# Tuning a minibinder against a CopG family protein

The target is a ribbon-helix-helix protein of the CopG family, from Paracoccaceae: MRESDDMTQHRLVTLRLPTDLIAKIEAAARLQEETPAELIRRSLSDALREAPSVVQKNEMAVITAAFDKAQGWLDLQAKLRKAGFVLRLEDERLGLHEWPSDRFVLWIEEIGHSLTDLMLQYRAPFPGALTRRAGLAPREVGVTGRGRHPGRAA

The starting design is an 82-residue minibinder: GKDELLKELKKVIKRASVNFSKKDRKEAEKYFKEVKKLVLKPEPDSDEILKPGVKIEKIFEKYLSKNLKDYKEAHNILYELL

A model of the two together, with the target as the first chain:
Amino acid sequence: MRESDDMTQHRLVTLRLPTDLIAKIEAAARLQEETPAELIRRSLSDALREAPSVVQKNEMAVITAAFDKAQGWLDLQAKLRKAGFVLRLEDERLGLHEWPSDRFVLWIEEIGHSLTDLMLQYRAPFPGALTRRAGLAPREVGVTGRGRHPGRAA
Amino acid sequence: GKDELLKELKKVIKRASVNFSKKDRKEAEKYFKEVKKLVLKPEPDSDEILKPGVKIEKIFEKYLSKNLKDYKEAHNILYELL
């Protein structure tokens, strides 16, 4: 279920938490310069994420070359998609995911890049952040039919 | 899916093209047809789609002052088609 005005659907959930946990959340959020809600959402997302996929050496070389050579967001997307990867915006960070499985691989900071630096470099916001109109759900659009190929161990 | 994205891209281009020059309007239509053809191939190739896709993006960039919302929508759709 997708909404035209929102990238991510949200639902209000109410939880009763121990007061000492609330105090720890508030203190940690202040230290990290984010709201308690942002901290909770990020922490739950990280905790519930599957173990990251292992990136083979040859795949890392292709990923690195894509970031080094890309001339814009569309160019980067084309290079990464061809290699079996996609970027997702999560909690103000770009995560590299397998395509089409969508399994998390790494944060681009782990390989020396950042959303802010790329936005400055490409002089444009990340285009994958916009929510399309309701009824437009491009789950497997633009797929070449080739997914990630992590190299066969089996 | 991709039919819906192509339909939306056509709509965004048509809406934005009110502000385009006659030449740019013709070129945007030409490149949209190329993107559509390539996206609908049995095995789409992002490298092939990228070239006409960037051409569309560059046309929108020429009119940002009047079409910022349309640029962002077109940019997002092109991103998702790749």
């Amino acid at each position: 279920m997708r909404e035209s005005d929102d990238m991510t659907q949200h639902r209000l959930v109410t939880l009763r938490l121990p007061t000492d946990l609330i105090a720890k959340i508030e203190a940690a959020a202040r230290l990290q310069e984010e709201t308690p809600a942002e901290l909770i959402r990020r922490s739950l997302s990280d905790a519930l994420r599957e173990a990251p996929s292992v990136v083979q050496k040859n795949e890392m070389a292709v990923i690195t070359a894509a970031f080094d050579k890309a001339q814009g967001w569309l160019d980067l997307q084309a290079k990464l998609r061809k290699a079996g990867f996609v970027l997702r915006l999560e909690d103000e960070r770009l995560g590299l995911h397998e395509w089409p499985s969508d399994r998390f691989v790494l944060w681009i900071e782990e390989i020396g890049h950042s959303l802010t630096d790329l936005m400055l470099q490409y002089r444009a916001p990340f285009p994958g952040a916009l929510t399309r109109r309701a009824g437009l759900a491009p789950r497997e659009v633009g797929v070449t039919g080739r997914g990630r190929h992590p190299g066969r161990a089996a | 899916g991709k039919d819906e994205l192509l339909k939306e891209l056509k709509k965004v281009i048509k809406r934005a093209s009110v502000n385009f020059s006659k030449k740019d309007r013709k070129e945007a239509e030409k490149y949209f047809k190329e993107v559509k053809k390539l996206v609908l191939k049995p095995e789409p190739d992002s490298d092939e789609i990228l070239k006409p896709g960037v051409k569309i993006e560059k046309i929108f960039e020429k009119y940002l002052s009047k079409n910022l919302k349309d640029y962002k929508e077109a940019h997002n759709i092109l991103y998702e088609l790749l």

Every structure and outcome here is a model's prediction, not an experimental measurement.

The target's site has two parts. A helix presents hydrophobic W73, L74 and A78 among polar D75, Q77, R81 and K82. Beside it, a loop from R123 to A129 offers proline rings and backbone groups.

The starting binder lays helix 3, including L50 and E57, along the target helix, while H75 and Y79 on its helix 4 touch both helix and loop. Each variant is built on, and compared with, the best design so far: the baseline.

## S46F + E73D

Variant S46F + E73D is predicted to behave as a weaker binder. Binder S46 rests on target A78, and phenylalanine extends that contact to target R81. The shorter D73 gives up a faint contact with target L130.

The binder also shifts, losing the salt bridge from its E8 to target R133 and the hydrogen bond from its N76 to the target's P127 backbone. Those losses may outweigh the added surface. The starting design remains the baseline.

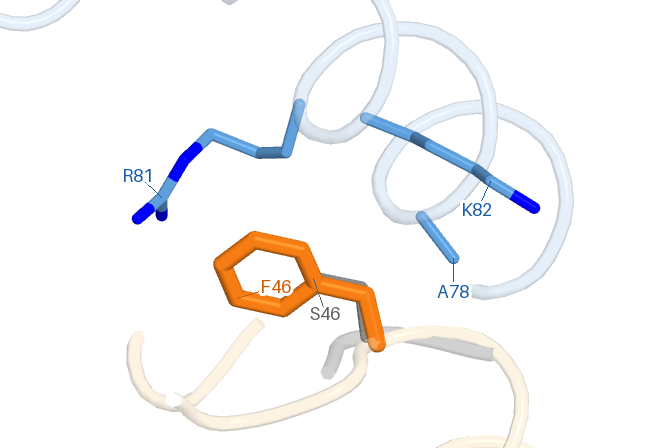
S46F beside target A78, R81 and K82, with the old side chain overlaid in gray, the new one in orange and target residues in blue. Each close-up shows one of several predicted models, with close polar atoms joined by dashes; the text counts only contacts that most of the models share.

## L50Y + Y79F

The L50Y + Y79F variant is predicted to bind the target far worse. In the baseline, binder L50 sits against target L74, D75 and A78, and binder Y79 hydrogen-bonds to target Q77. Crowding at position 50 or loss of the hydroxyl at 79 could be responsible, but the variant cannot be placed reliably. Neither mutation is kept.

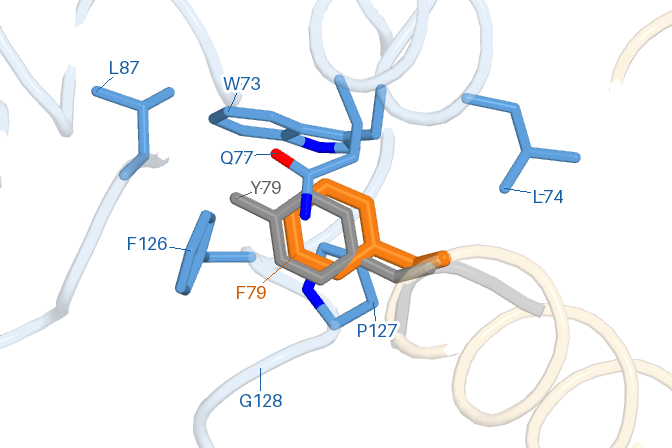
Y79F among target W73, L74, Q77, F126 and P127.

## L5K + E61V

For L5K + E61V, the predicted outcome is a large gain of affinity. Binder E61 has no stable partner, whereas V61 settles against target A124 in a different binding pose. Binder L5 only grazes target R132, and K5 makes no lasting contact.

A small hydrophobic side chain plausibly suits the alanine better than a carboxylate does, though the two mutations' effects cannot be separated. Both enter the new baseline.

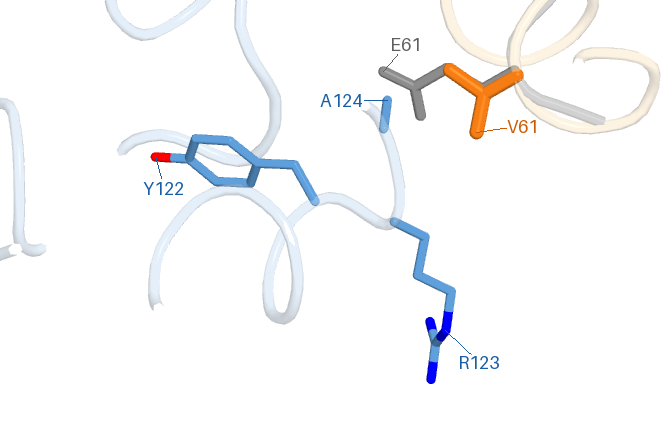
E61V near target Y122, R123 and A124, with the old binder laid onto the new pose.

## V54L + Y79R

Against the target, the V54L + Y79R form is predicted to perform worse than the baseline. Binder L54 keeps valine's contact with target D75 and adds L74. Binder R79 retains the backbone hydrogen bond to target R81, but lies against target L74 and Q77 instead of Q77 and R81. Binder L82 also loses target A78.

A positive charge near the target's leucine and arginine may be unfavorable. The baseline stands.

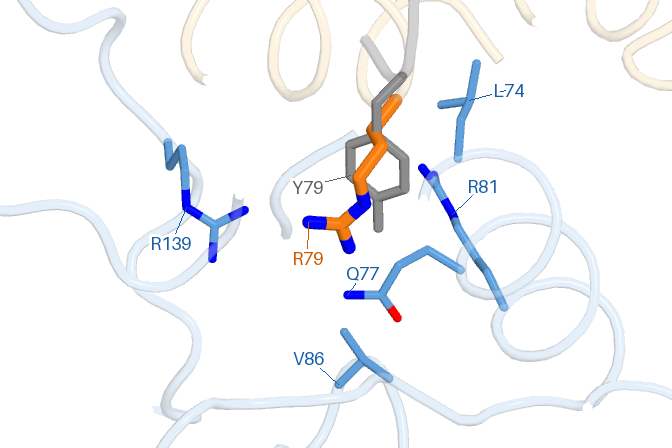
Y79R alongside target L74, Q77 and R81.

## E57A + L64H + L68F + Y71H

This variant is modelled as a severely compromised binder and is dropped. It has no dependable pose, so only the old contacts offer clues. Alanine cannot reproduce binder E57's hydrogen bond to the target's L74 backbone. Binder L64, L68 and Y71 together cover target A124, P125 and P127, a nonpolar patch that histidines may suit poorly.

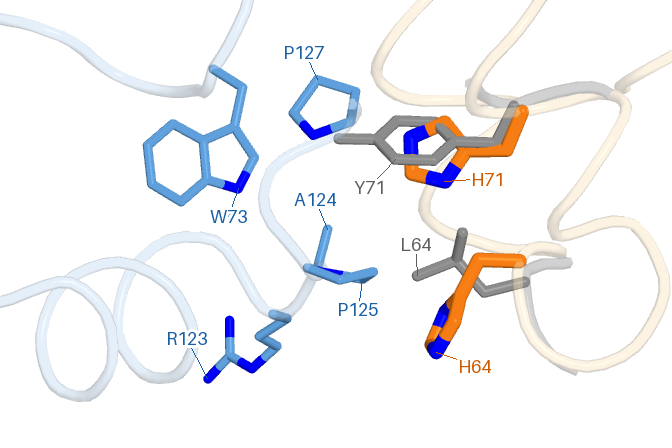
Y71H and L64H, laid onto the earlier pose, near target A124, P125 and P127.

## Y71Q + K72E + N76Q + L78Y

This variant is expected to bind far worse, leaving the baseline unchanged. Beforehand, binder Y71 and K72 both lean on target P127, while binder N76 meets target L130 and binder L78 meets target L74. Trading an aromatic ring for glutamine and reversing a charge could loosen the hold on the loop, but the new geometry is too uncertain to tell.

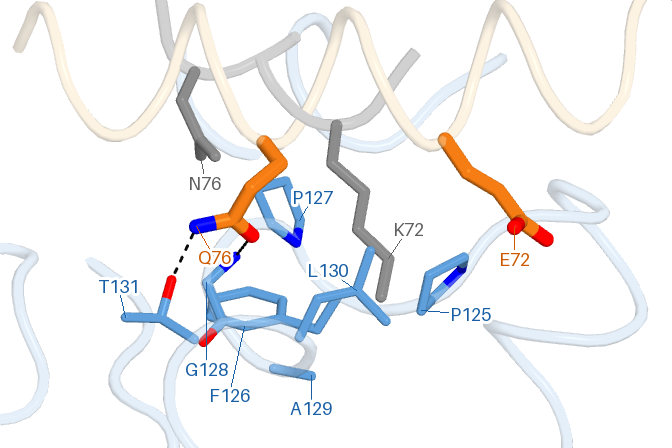
K72E and N76Q along the target stretch from P125 to T131.

## L64F + L68M

The prediction for L64F + L68M is a large loss of affinity, so both leucines stay. They touch target A124 and P125, respectively, while the variant finds no convincing placement. Both replacements are hydrophobic, which suggests that side-chain shape matters at one or both positions.

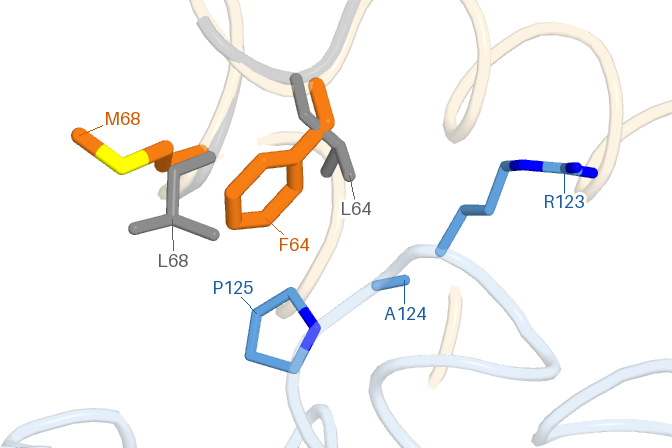
L64F and L68M, laid onto the earlier pose, beside target R123, A124 and P125.

## I56L + S65K + H75R + N76E

This form performs far worse than the baseline in the prediction and is set aside. Binder I56 and S65 have no regular target partners, but binder H75 nestles among target W73, L74 and P127, and binder N76 touches target L130. Full charges may be costly against such nonpolar neighbors, although no trustworthy pose is available to confirm it.

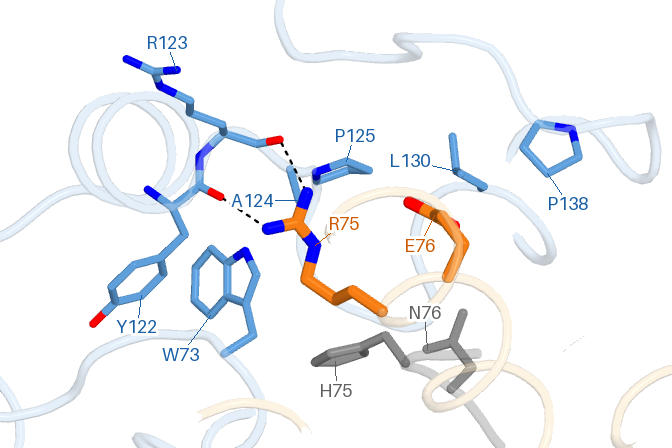
H75R and N76E with target residues including W73, P125 and L130.

## E57K + V61H + L68Y + K72W

This variant is predicted to behave as a much poorer binder. It adopts another pose, in which binder K57 only brushes target L74, without glutamate's hydrogen bond. Binder H61 and Y68 lose their predecessors' contacts with target A124 and P125.

Binder W72 takes up those two residues, where lysine touched target P127, but this apparently fails to compensate. Nothing carries forward.

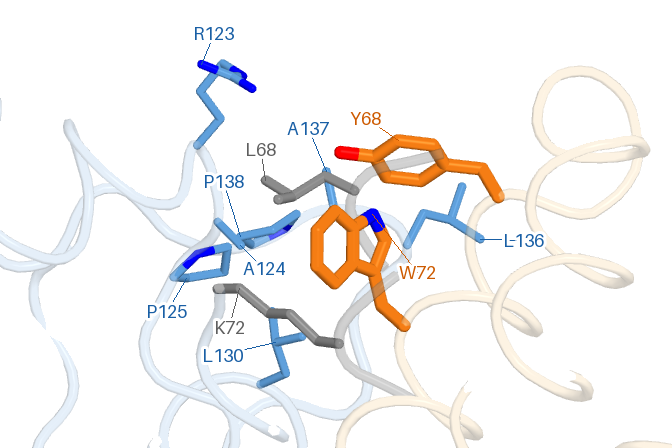
K72W and L68Y with target residues including R123, A124 and P125.

## V61E + K72M

The V61E + K72M variant is computed to bind far worse, and the baseline holds. The contacts do not explain why: binder E61 still touches target A124, binder M72 adds target P125 to P127, and binder K58 gains a hydrogen bond to the target's Q71 backbone.

A penalty for partly burying glutamate would fit the earlier gain with L5K + E61V, but neither variant isolates position 61.

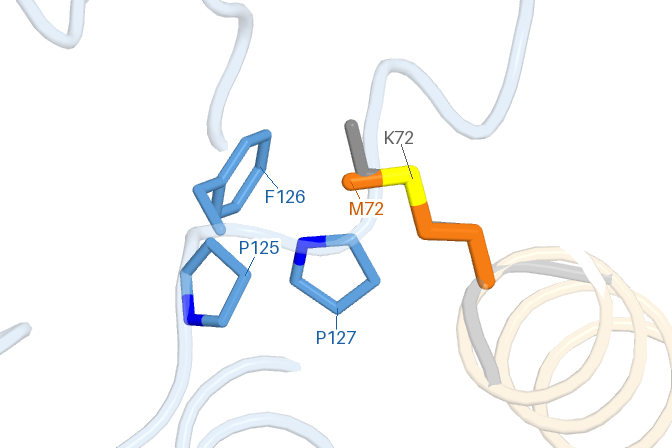
K72M beside target P125, F126 and P127, with the old binder laid onto the new pose.

## V54I + E57K + L64D + L82F

Here the predicted outcome is a steep loss of affinity, with no reliable complex. In the baseline, binder V54, E57, L64 and L82 meet target D75, L74, A124 and A78, respectively. Lysine's side chain cannot accept a backbone hydrogen bond as glutamate's can, and aspartate puts charge into a nonpolar contact. Either could contribute, and the variant is discarded.

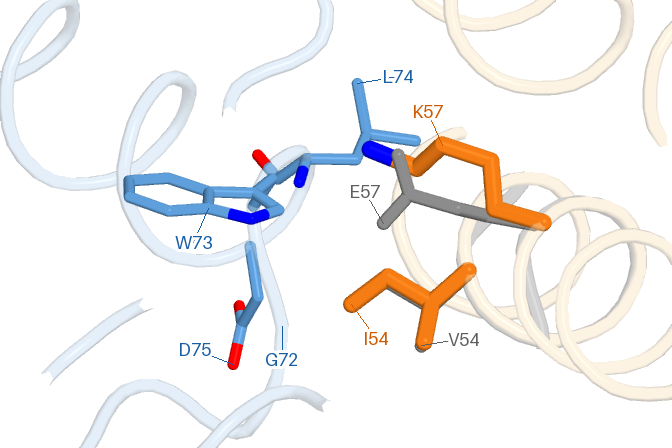
E57K and V54I, laid onto the earlier pose, near target G72, W73, L74 and D75.

## L50F + K72T + L78Y + Y79L

Against the target, this form is expected to fare far worse than the baseline, which stays. Despite a shifted pose, binder F50, T72 and Y78 keep the same target partners. Binder L79 gains target L74 and keeps Q77, but loses both the packing and the backbone hydrogen bond with target R81. That loss may matter, as may the bulkier rings around target L74.

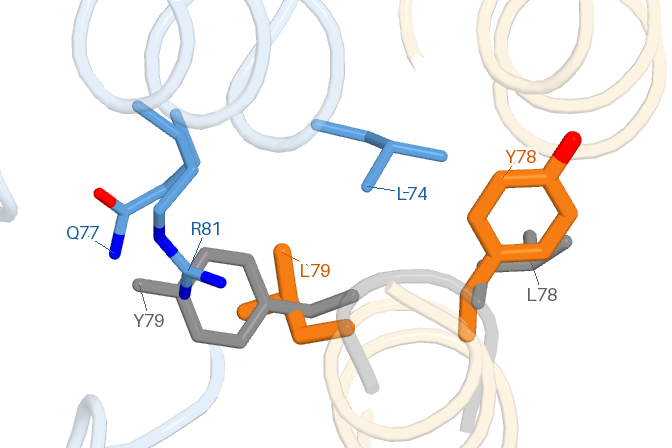
Y79L and L78Y by target L74, Q77 and R81, with the old binder laid onto the new pose.

## G53W + L82N

Variant G53W + L82N is modelled as a much weaker binder and is not kept. Binder G53 lies just within reach of target L74, so tryptophan may not fit there. Asparagine also replaces the binder leucine that covers target A78. Without a well-defined pose, both explanations remain tentative.

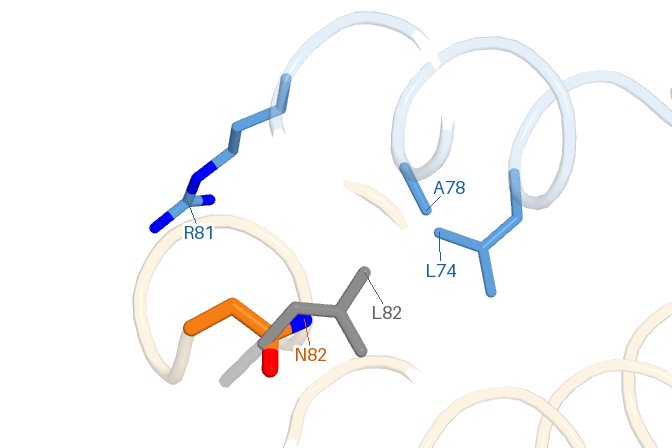
L82N, laid onto the earlier pose, near target L74, A78 and R81.

## F32Y + V54I + H75F + Y79M

This variant is predicted to bind the target better. Binder F75 keeps histidine's contacts with target W73, L74 and P127 and adds Q77 and G128. Binder M79 holds on to target Q77 and R81, including the backbone hydrogen bond, and adds L74 and A78, although binder L82 leaves A78. Binder I54 still meets target D75, and position 32 stays out of contact.

A nonpolar ring and a flexible methionine may fill this surface more closely, but the gain belongs to the set. All four mutations join the baseline.

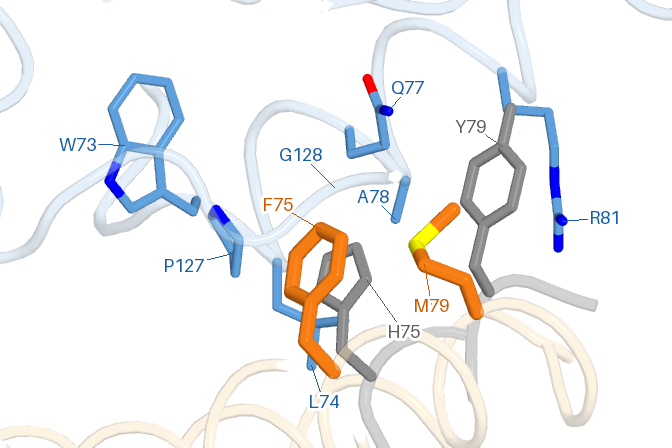
Y79M and H75F among target W73, L74, Q77, A78, R81, P127 and G128.

## Y71M + F75I

For Y71M + F75I, the predicted outcome is a loss of affinity. Binder position 71 trades target A124 and P127 for P125. Binder I75 keeps target L74 and P127 but no longer reaches W73, Q77 or G128.

New contacts from binder E57 to target G72 and binder L64 to target P125 seem insufficient to replace the broad aromatic faces. Both rings stay.

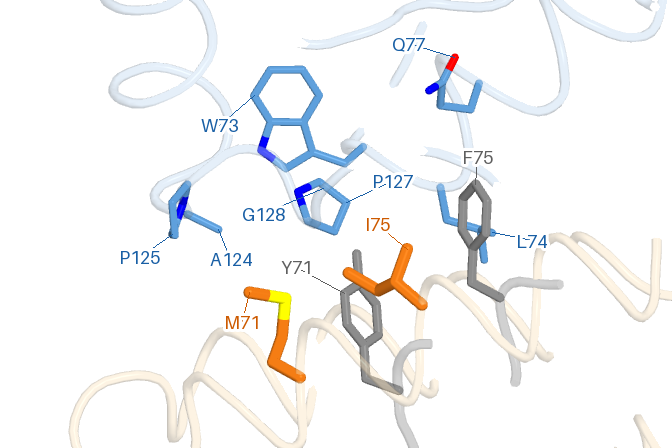
F75I and Y71M with target W73, L74, A124, P125 and P127.

## G53A + E57L + L68S + M79Y

This form is predicted to perform far worse than the baseline and is rejected. Binder L57 loses the hydrogen bond to target L74, and binder A53 and S68 make no stable contact.

As the pose shifts, binder Y79 gives up target A78 and R81 but reaches W73, F126 and P127 and hydrogen-bonds to Q77. The binder gains other contacts on the target helix, yet its L64 and Y71 both leave target A124. A well-connected tyrosine apparently cannot offset the losses elsewhere.

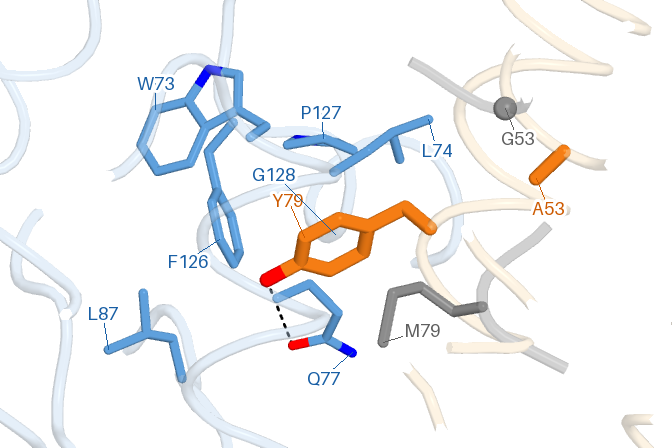
M79Y and G53A with target W73, L74, Q77, F126 and P127.

## L5K + F32Y + V54I + E61V + H75F + Y79M

The best design overall carries these six mutations and is predicted to bind far better than the start, with a confidently modelled interface.

Its sequence is: GKDEKLKELKKVIKRASVNFSKKDRKEAEKYYKEVKKLVLKPEPDSDEILKPGIKIEKIFVKYLSKNLKDYKEAFNILMELL

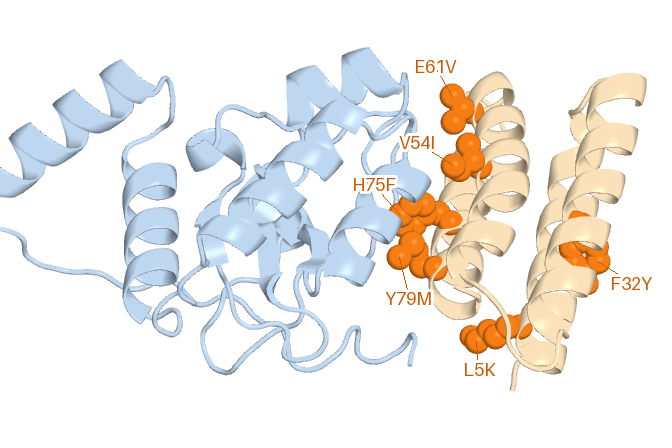
The final complex, with the target in pale blue, the binder in pale orange and side chains that differ from the start as orange spheres.

## What this target wants

The predictions favor a binder that covers the target's helix and loop together. On the helix, binder L50, L78 and M79 give target L74 aliphatic company, and binder I54 rests on target D75. Aromatic F75 on the binder bridges to the loop, where its V61, L64, L68 and Y71 supply hydrophobic surface along target R123 to P127, joined by its K72.

Polar links frame this core. Binder D47 pairs with target K82, binder E57 and N76 hydrogen-bond to the target backbone at L74 and P127, and the binder's M79 backbone bonds to target R81.

Because mutations always come in groups, the warnings are inferences. The predictions favor keeping glutamate at binder position 57 and rings at 71 and 75, while avoiding charge at 61, 64, 75 and 79 and bulky aromatics at 50, 53, 64, 68 and 78.